Target, a DUF7344 domain-containing protein from Halogeometricum: MAKIRPRLDLDDVCSALRSERRRRTVRLLANRSGATTRAELARTLAEEDPEGATSEAVELSLYHVHLPKLVDLNAVRHDADAGTVAITETGRRIHQYLDEADRTGCE

Starting design, a 78-residue minibinder: SMSPGMKVAKKYFAYFMKILNKLEADDPDNVLDKAVNKLSKSESDDESELIDKLISYLSEGSGKDADEIKKRFEELIN

The predicted pose of the binder on its target:
């Protein structure tokens, strides 16, 4: 009898997490208590960005690319109007894969 | 207040995302991130120059032909 597993397609996870910014986003959200704002998330990502990205540039790509892809995985909830972001239970499972498999699970 | 480079990036981000996807660029999200970051640091205030810079950065990051990116961009804005 086939085991019933959560719907976490490894190929979809690996594709979505090819972006270092998306990986850092998942890690930041998993390490925070509760929801945060998109602006605060962008500020934190920009502070540690090795290429010196501005908070405005980071928030733009979060809004148009990264958060939508994470929402498609059900990894985060994003209220675009309120500007709030929270990790889901699925997102916490993805974070666990990041910690345990590093990049080998994405190949 | 938003820099001129960020104004251009914000105005056209979705168009260039669509173009990179249609051209099947490898890792288009990363290409866009790096291009927008470079554009945000530009000291130019000329929109036409900034658009050409953005196209150049996208071409460099994706390996796709800049003239092809520009052609598809012009098709989308007309």
């Amino acid at each position: 009898m086939a085991k019933i597993r959560p719907r976490l397609d490894l190929d979809d996870v690996c594709s979505a997490l090819r972006s270092e910014r998306r990986r850092r986003t998942v890690r930041l959200l998993a390490n925070r208590s509760g929801a945060t704002t998109r602006a605060e998330l962008a500020r934190t990502l920009a502070e540690e960005d090795p290429e010196g990205a501005t908070s405005e540039a980071v928030e733009l790509s979060l809004y148009h690319v990264h958060l939508p892809k994470l929402v498609d995985l059900n990894a985060v909830r994003h209220d675009a109007d309120a500007g709030t972001v929270a990790i889901t239970e699925t997102g916490r499972r993805i974070h666990q894969y990041l910690d345990e498999a590093d990049r080998t699970g994405c190949e | 207040s938003m820099s001129p480079g960020m104004k251009v990036a914000k105005k056209y981000f979705a168009y260039f995302m669509k173009i990179l996807n249609k051209l099947e660029a490898d890792d288009p999200d990363n290409v866009l991130d790096k291009a927008v970051n470079k554009l945000s640091k530009s000291e130019s205030d000329d929109e036409s120059e900034l658009i050409d810079k953005l196209i150049s950065y996208l071409s460099e990051g994706s390996g796709k032909d800049a003239d092809e990116i520009k052609k598809r961009f012009e098709e989308l804005i007309n």

The site on the target combines a helical stretch from Glu56 to Lys69, the helical residues Arg21 and Arg22, and a loop from Glu51 to Thr54. The binder meets it with helices 1 and 2. All structures and outcomes here are computed predictions of the interface, not measurements. Each design is built on and compared with the reference, the best design so far, which at first is the starting sequence.

## Design 1: D29N

The binder's Asp29, in helix 2, forms salt bridges with the target's Arg22 and Lys69 and packs against Val65 and Lys69. What happens with a similar shape but no charge?

Result: Predicted binding is greatly reduced, and no reliable pose emerges. Asparagine cannot form salt bridges, so the negative charge probably matters here.

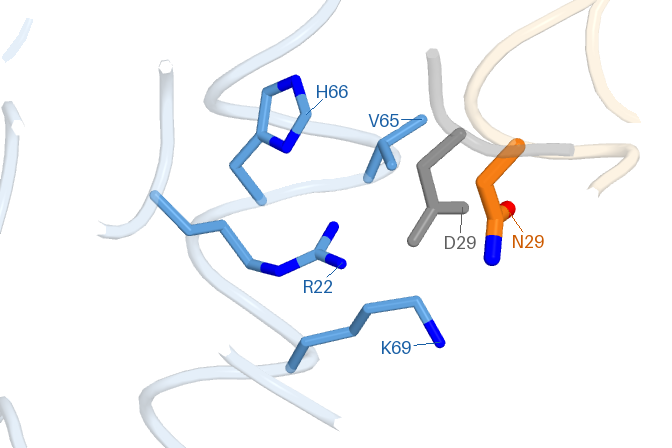
D29N beside the target's Arg22, Val65 and Lys69, with the old side chain gray, the new one orange and target residues blue. Throughout, dashed lines are the polar contacts of just the one model drawn; the text follows the consensus of the predictions, so the two can differ.

## Design 2: K41S

Lys41, in helix 2, hydrogen bonds to the backbone of the target's Glu51. How does a short polar residue compare?

Result: The design is predicted to bind worse, and its placement is uncertain. Serine is probably too short to reach the loop.

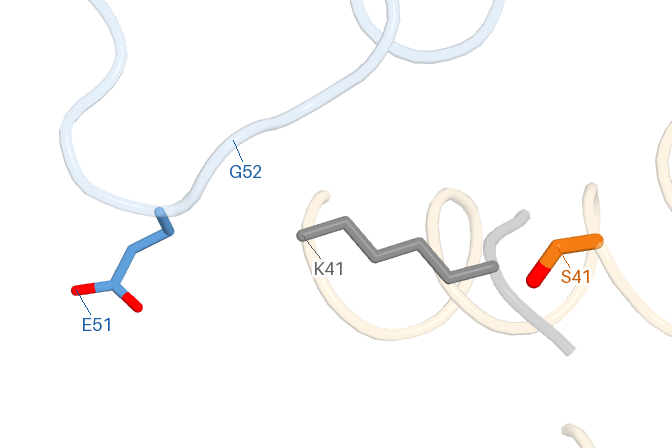
K41S with the target's Glu51 and Gly52.

## Design 3: D29Y

Asp29 pairs with the target's Arg22 and Lys69. What does an aromatic ring do in its place?

Result: This change is expected to reduce affinity sharply, and the model cannot settle on a pose. Tyrosine, like asparagine, lacks the charge that these basic partners seem to need.

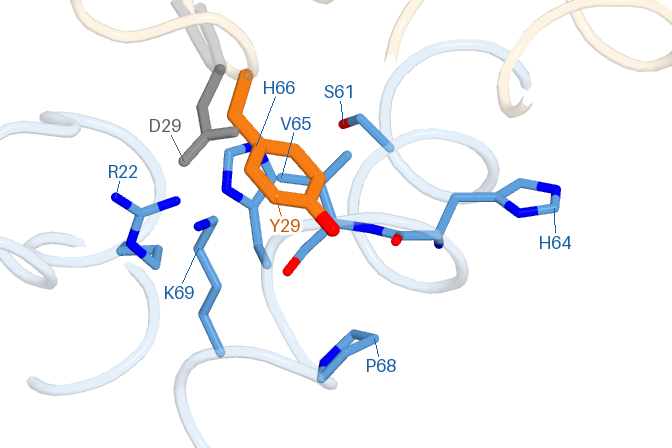
D29Y laid onto the reference pose, near the target's Arg22, Val65 and Lys69.

## Design 4: M6L/N30E/V31I

Met6, in helix 1, packs against the target's Glu56, Ala57 and Leu60, while Asn30 and Val31 in helix 2 make no steady contact. How do these three changes fare together?

Result: This is a poorer predicted binder, without a dependable pose. Branched leucine may fit less well than flexible methionine, but the other changes could also be responsible.

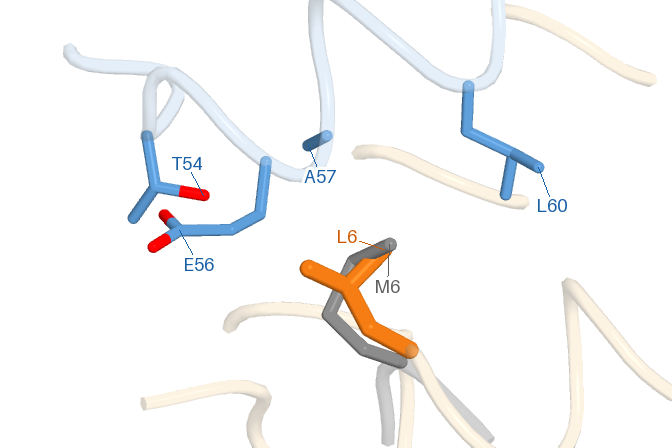
M6L with the target's Glu56, Ala57 and Leu60.

## Design 5: S1E/D33Y/K34M

Ser1 only grazes the target's Glu56. In helix 2, Asp33 packs and forms a salt bridge with Arg21 and hydrogen bonds to Ser61 and His66, while Lys34 pairs with Glu51. What follows from replacing all three?

Result: Predicted binding is reduced, and the pose is unresolved. Removing the charges at 33 and 34 is a plausible cause, though no change is isolated.

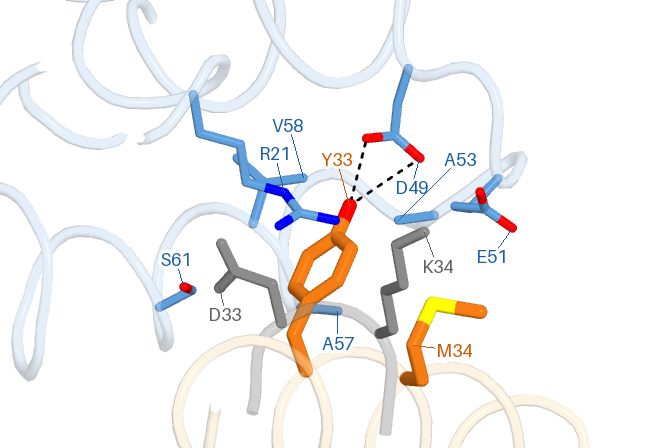
D33Y and K34M with the target's Arg21, Glu51 and Ser61.

## Design 6: A14P

Ala14, in helix 1, has no steady contact with the target. What does proline do here?

Result: The change is expected to enhance affinity, and this design becomes the reference. Pro14 packs against the target's His64. Proline often disturbs helices, but here the added contact, or a local shift in shape, may outweigh that cost.

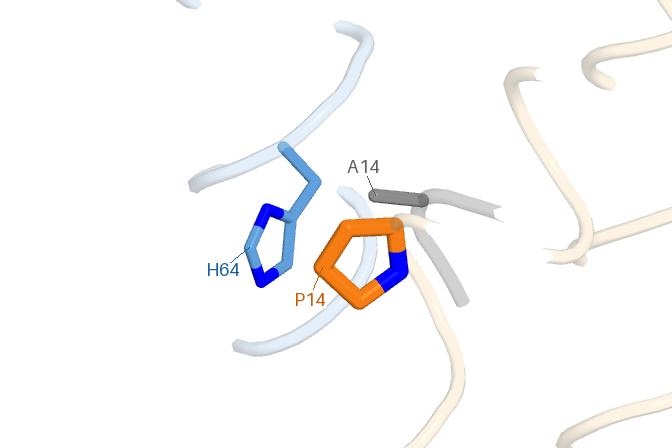
A14P with the target's His64.

## Design 7: M6F/F13H/N37W

Met6 rests on the target's Glu56, Ala57 and Leu60, and Phe13, also in helix 1, on Leu60, Ser61, His64 and Val65. Asn37, in helix 2, hydrogen bonds to the Glu51 backbone and packs against Ala53. How does this set of rings compare?

Result: The design is predicted to bind far worse, with no convincing pose. Crowding at 6 or 37, or added polarity at 13, could each contribute.

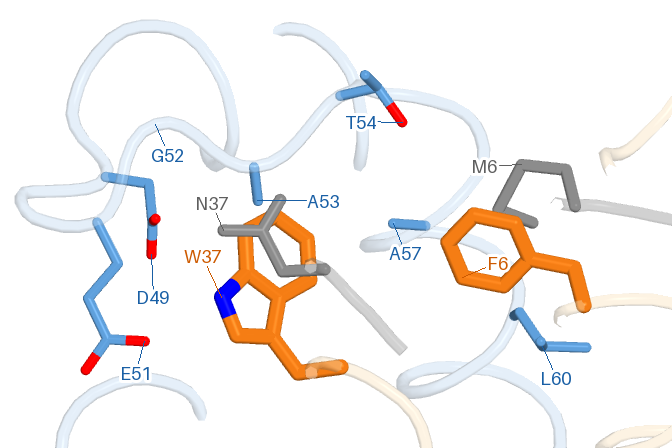
N37W and M6F with the target's Glu51, Ala53, Ala57 and Leu60.

## Design 8: D33Y

Asp33 pairs with the target's Arg21, hydrogen bonds to Ser61 and His66, and packs against Arg21 and His66. What does tyrosine do as the only change?

Result: Predicted binding is reduced. Tyr33 hydrogen bonds to the target's Arg21 and Asp49 and packs against Arg21 and Ala53, apparently a poor trade for the salt bridge and the bonds to Ser61 and His66. The binder's Asp26 also loses a salt bridge with the target's Arg18.

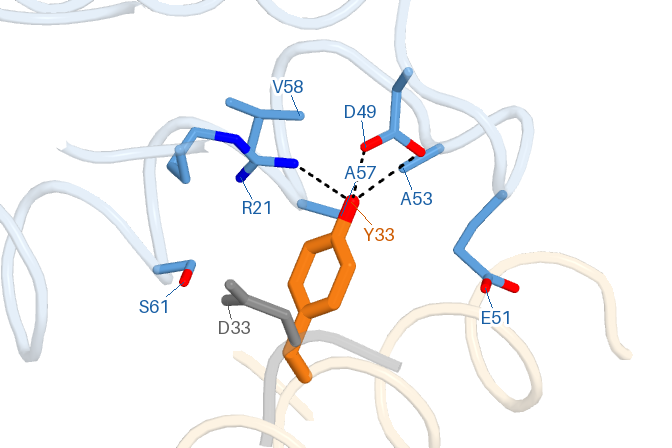
D33Y with the target's Arg21, Asp49, Ala53 and Ser61.

## Design 9: P14T/D26E/D29A

Pro14 touches the target's His64, the loop residue Asp26 pairs with Arg18, and Asp29 pairs with Arg22 and Lys69. What is the combined effect of changing them?

Result: This is a much poorer predicted binder, and it cannot be placed reliably. Losing the charge at 29 fits the earlier single changes, although the other two may add to the damage.

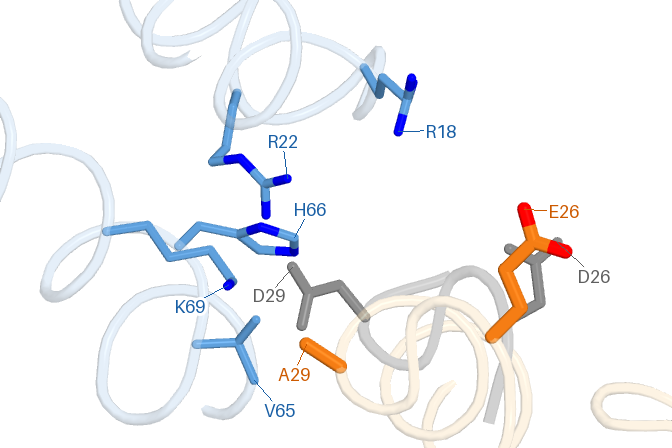
D29A and D26E with the target's Arg18, Arg22 and Lys69.

## Design 10: M6A/D27P/N37H

Met6 packs against the target's Glu56, Ala57 and Leu60, Asp27 in a binder loop touches Arg18, and Asn37 bonds to the Glu51 backbone. How do alanine, proline and histidine serve in these places?

Result: The changes are expected to reduce affinity greatly, and the pose is uncertain. Lost packing, a stiffer loop or altered hydrogen bonding could each be to blame.

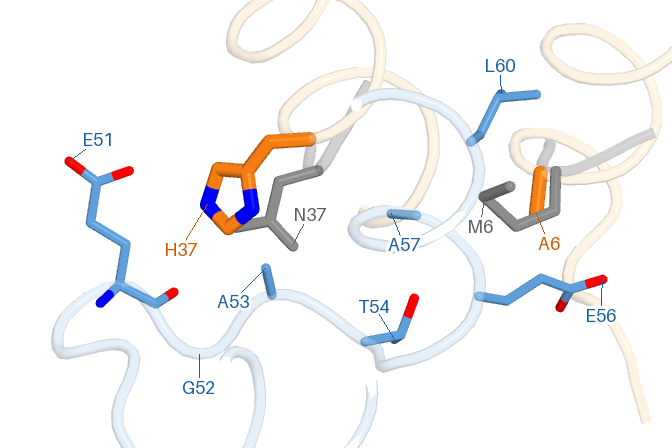
N37H and M6A with the target's Glu51, Ala53, Ala57 and Leu60.

## Design 11: M17K

Met17, in helix 1, packs against the target's Val65. What happens when a similarly long side chain ends in an amine?

Result: The design is predicted to bind better and becomes the reference. Lys17 still packs against Val65 and adds a hydrogen bond to the target's His64 backbone, the likely source of the gain. This comes despite the binder's Asp26 losing its salt bridge with Arg18.

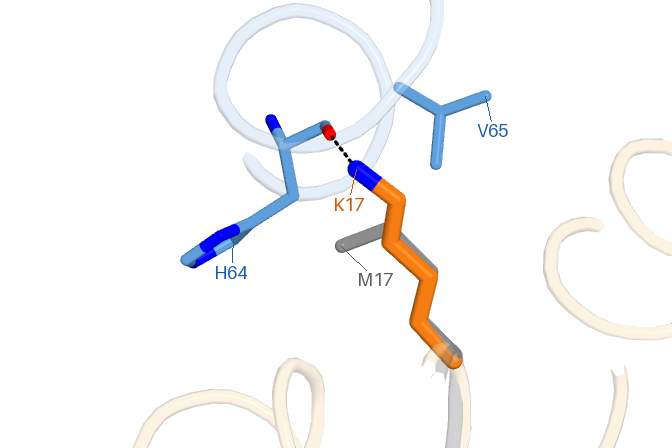
M17K with the target's His64 and Val65.

## Design 12: M2P/V31T/K53E

Met2, in the binder's opening loop, brushes the target's Glu56. Val31 in helix 2 and Lys53 in helix 3 have no steady target contact. What comes of changing these peripheral positions?

Result: Predicted binding is improved, and all three changes enter the reference. Pro2 still only brushes Glu56, and Thr31 and Glu53 gain no steady partner, so the contacts do not explain the improvement.

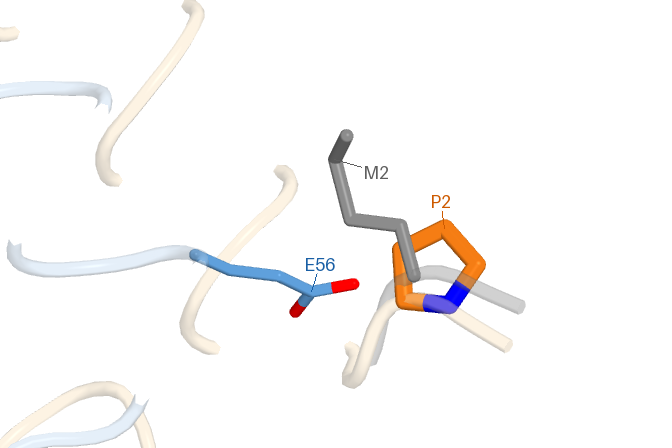
M2P with the target's Glu56.

## Design 13: F13R

Phe13 lies against the target's Leu60, Ser61, His64 and Val65. How does a long, positively charged side chain fare there?

Result: Predicted binding falls steeply, and no trustworthy pose is found. The partly hydrophobic patch probably suits a nonpolar ring better than a charge that prefers water.

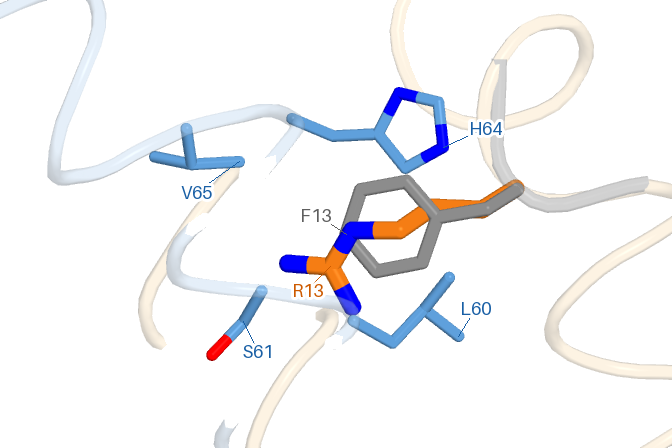
F13R laid onto the reference pose, with the target's Leu60, Ser61, His64 and Val65.

## Design 14: D33L

Asp33 makes polar contacts with the target's Arg21, Ser61 and His66. What does a hydrocarbon of similar size do?

Result: The design is predicted to bind much worse. Leu33 packs against the target's Ala57 and Val58 but makes no polar bonds, which may explain why it costs more than tyrosine did. Helix 1 suffers too: Met6 loses the target's Ala57, Phe13 loses Ser61, and Lys17 loses its bond to His64.

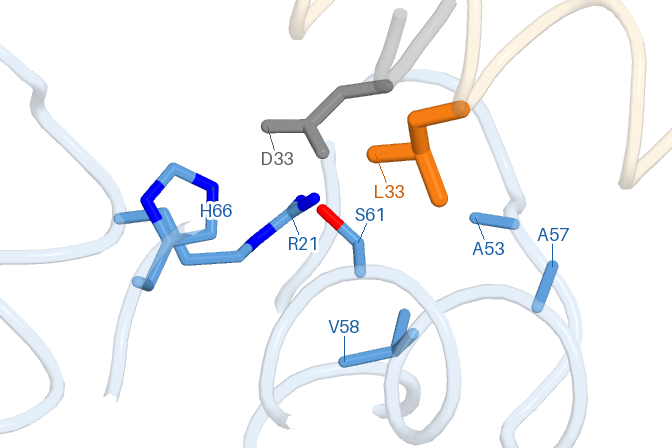
D33L with the target's Arg21, Ala57, Val58, Ser61 and His66.

## Design 15: F13N

Phe13 covers the target's Leu60, Ser61, His64 and Val65. How does a small, neutral amide compare?

Result: This is a far poorer predicted binder, with no well-defined pose. Since asparagine and arginine both do badly, the broad nonpolar face of phenylalanine is probably what counts.

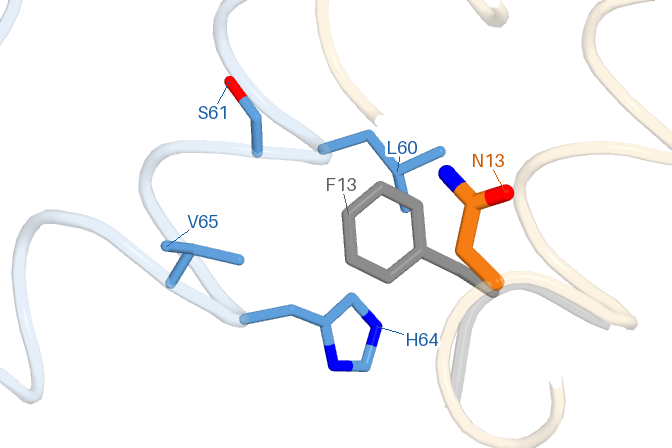
F13N laid onto the reference pose, with the target's Leu60, Ser61, His64 and Val65.

## Design 16: M6H

Met6 packs against the target's Glu56, Ala57 and Leu60. What is the effect of histidine alone?

Result: The change is expected to reduce affinity substantially. His6 touches Glu56 and Leu60 but loses Ala57. A rigid, polar ring probably follows this surface less closely than methionine.

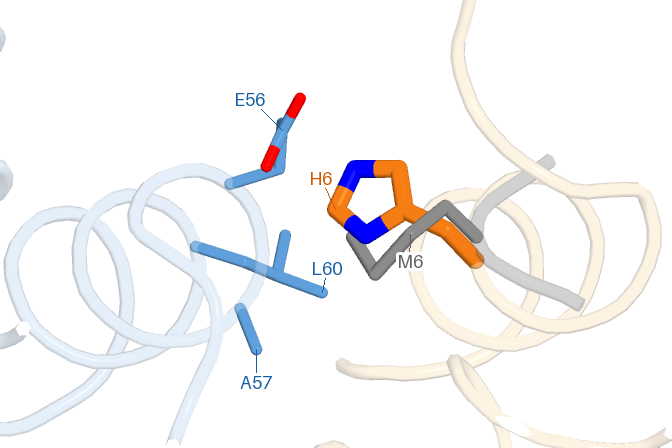
M6H with the target's Glu56, Ala57 and Leu60.

## Design 17: N37L

Asn37 hydrogen bonds to the target's Glu51 backbone and packs against Ala53. What happens if its amide gives way to hydrocarbon?

Result: Predicted binding is greatly reduced. Leu37 packs against Glu51 and Ala53 without the hydrogen bond, and the binder's Lys41 loses a bond to the target's Gly52 backbone. The loop seems to need polar partners.

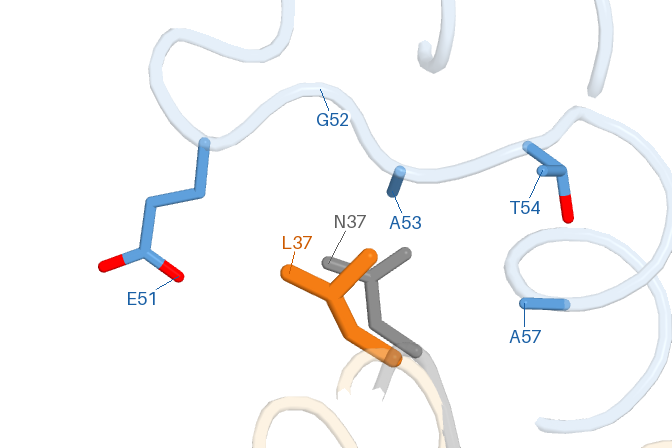
N37L with the target's Glu51, Gly52 and Ala53.

## Design 18: V36M

Val36, in helix 2, packs against the target's Ala57 and Leu60. How does a longer hydrophobic side chain fit?

Result: The design is predicted to bind far worse. Met36 only skims Ala57, Leu60 and Ser61, and the binder's Asp33 stops packing against the target's His66. The extra length may disturb a close fit.

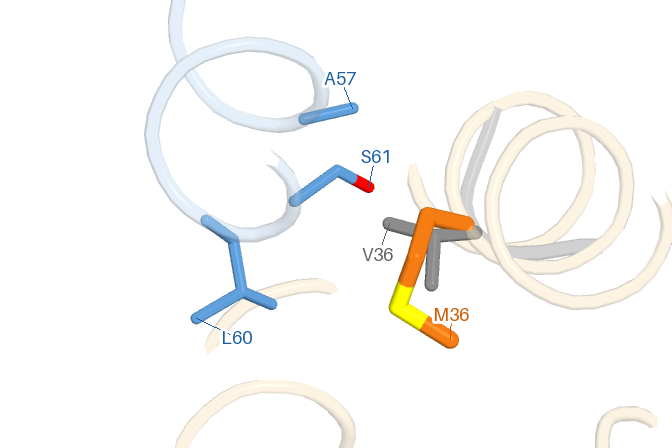
V36M with the target's Ala57, Leu60 and Ser61.

## Design 19: M6L/N37D/A66P

Met6 touches the target's Glu56, Ala57 and Leu60, and Asn37 touches Ala53 and bonds to the Glu51 backbone. The binder's Ala66, in helix 4, has no steady contact. How does this combination fare?

Result: Predicted binding is much reduced. Leu6 loses Leu60, and the binder's Lys17 loses the target's Val65. Asp37 keeps Ala53 and gains a salt bridge with Arg21, but gives up the backbone bond and sits near the like-charged Asp49. Pro66 has no steady contact but could disturb its helix. No single change can be assigned the loss.

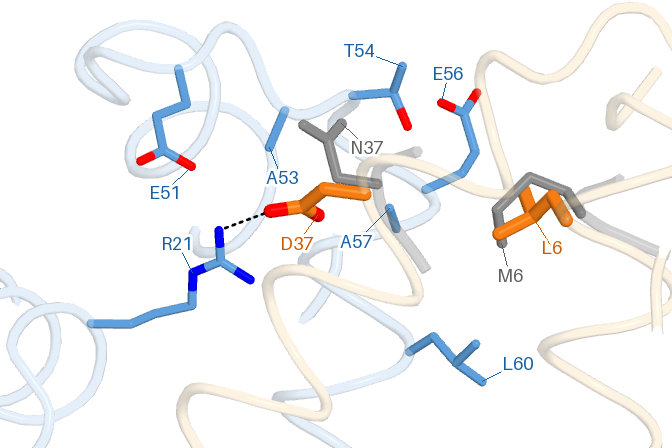
N37D and M6L with the target's Arg21, Glu51, Ala53 and Leu60.

## What the target wants

The best design overall is design 12, carrying M2P/A14P/M17K/V31T/K53E: SPSPGMKVAKKYFPYFKKILNKLEADDPDNTLDKAVNKLSKSESDDESELIDELISYLSEGSGKDADEIKKRFEELIN

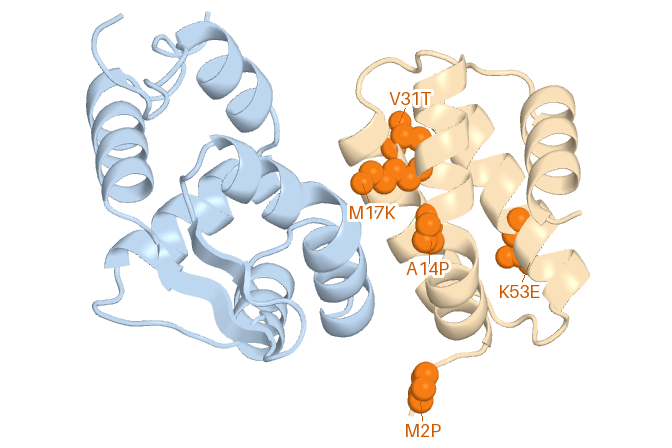
The whole final complex, with the target pale blue, the binder pale orange and side chains that differ from the start as orange spheres.

This design has a confidently modelled interface and is predicted to bind far better than the start.

On helix 1, the predictions favor flexible, nonpolar Met6 and aromatic Phe13 against the target's helix around Leu60, which Lys10 also touches. They favor Pro14 against the target's His64, and Lys17, which bonds to that residue's backbone while packing on Val65.

On helix 2, they favor aspartate at 29 for the target's Arg22 and Lys69, and at 33 for Arg21, Ser61 and His66. Compact Val36 suits the target's Ala57 and Leu60. The target's loop calls for hydrogen-bond donors that reach its backbone, as Asn37 and Lys41 do. Lys34 pairs with the target's Glu51, though it is never changed alone.

The predictions argue against removing the charge at 29 or 33, putting polar residues at 6 or 13, lengthening Val36, shortening Lys41, or trading the hydrogen bond of Asn37 for hydrophobic packing.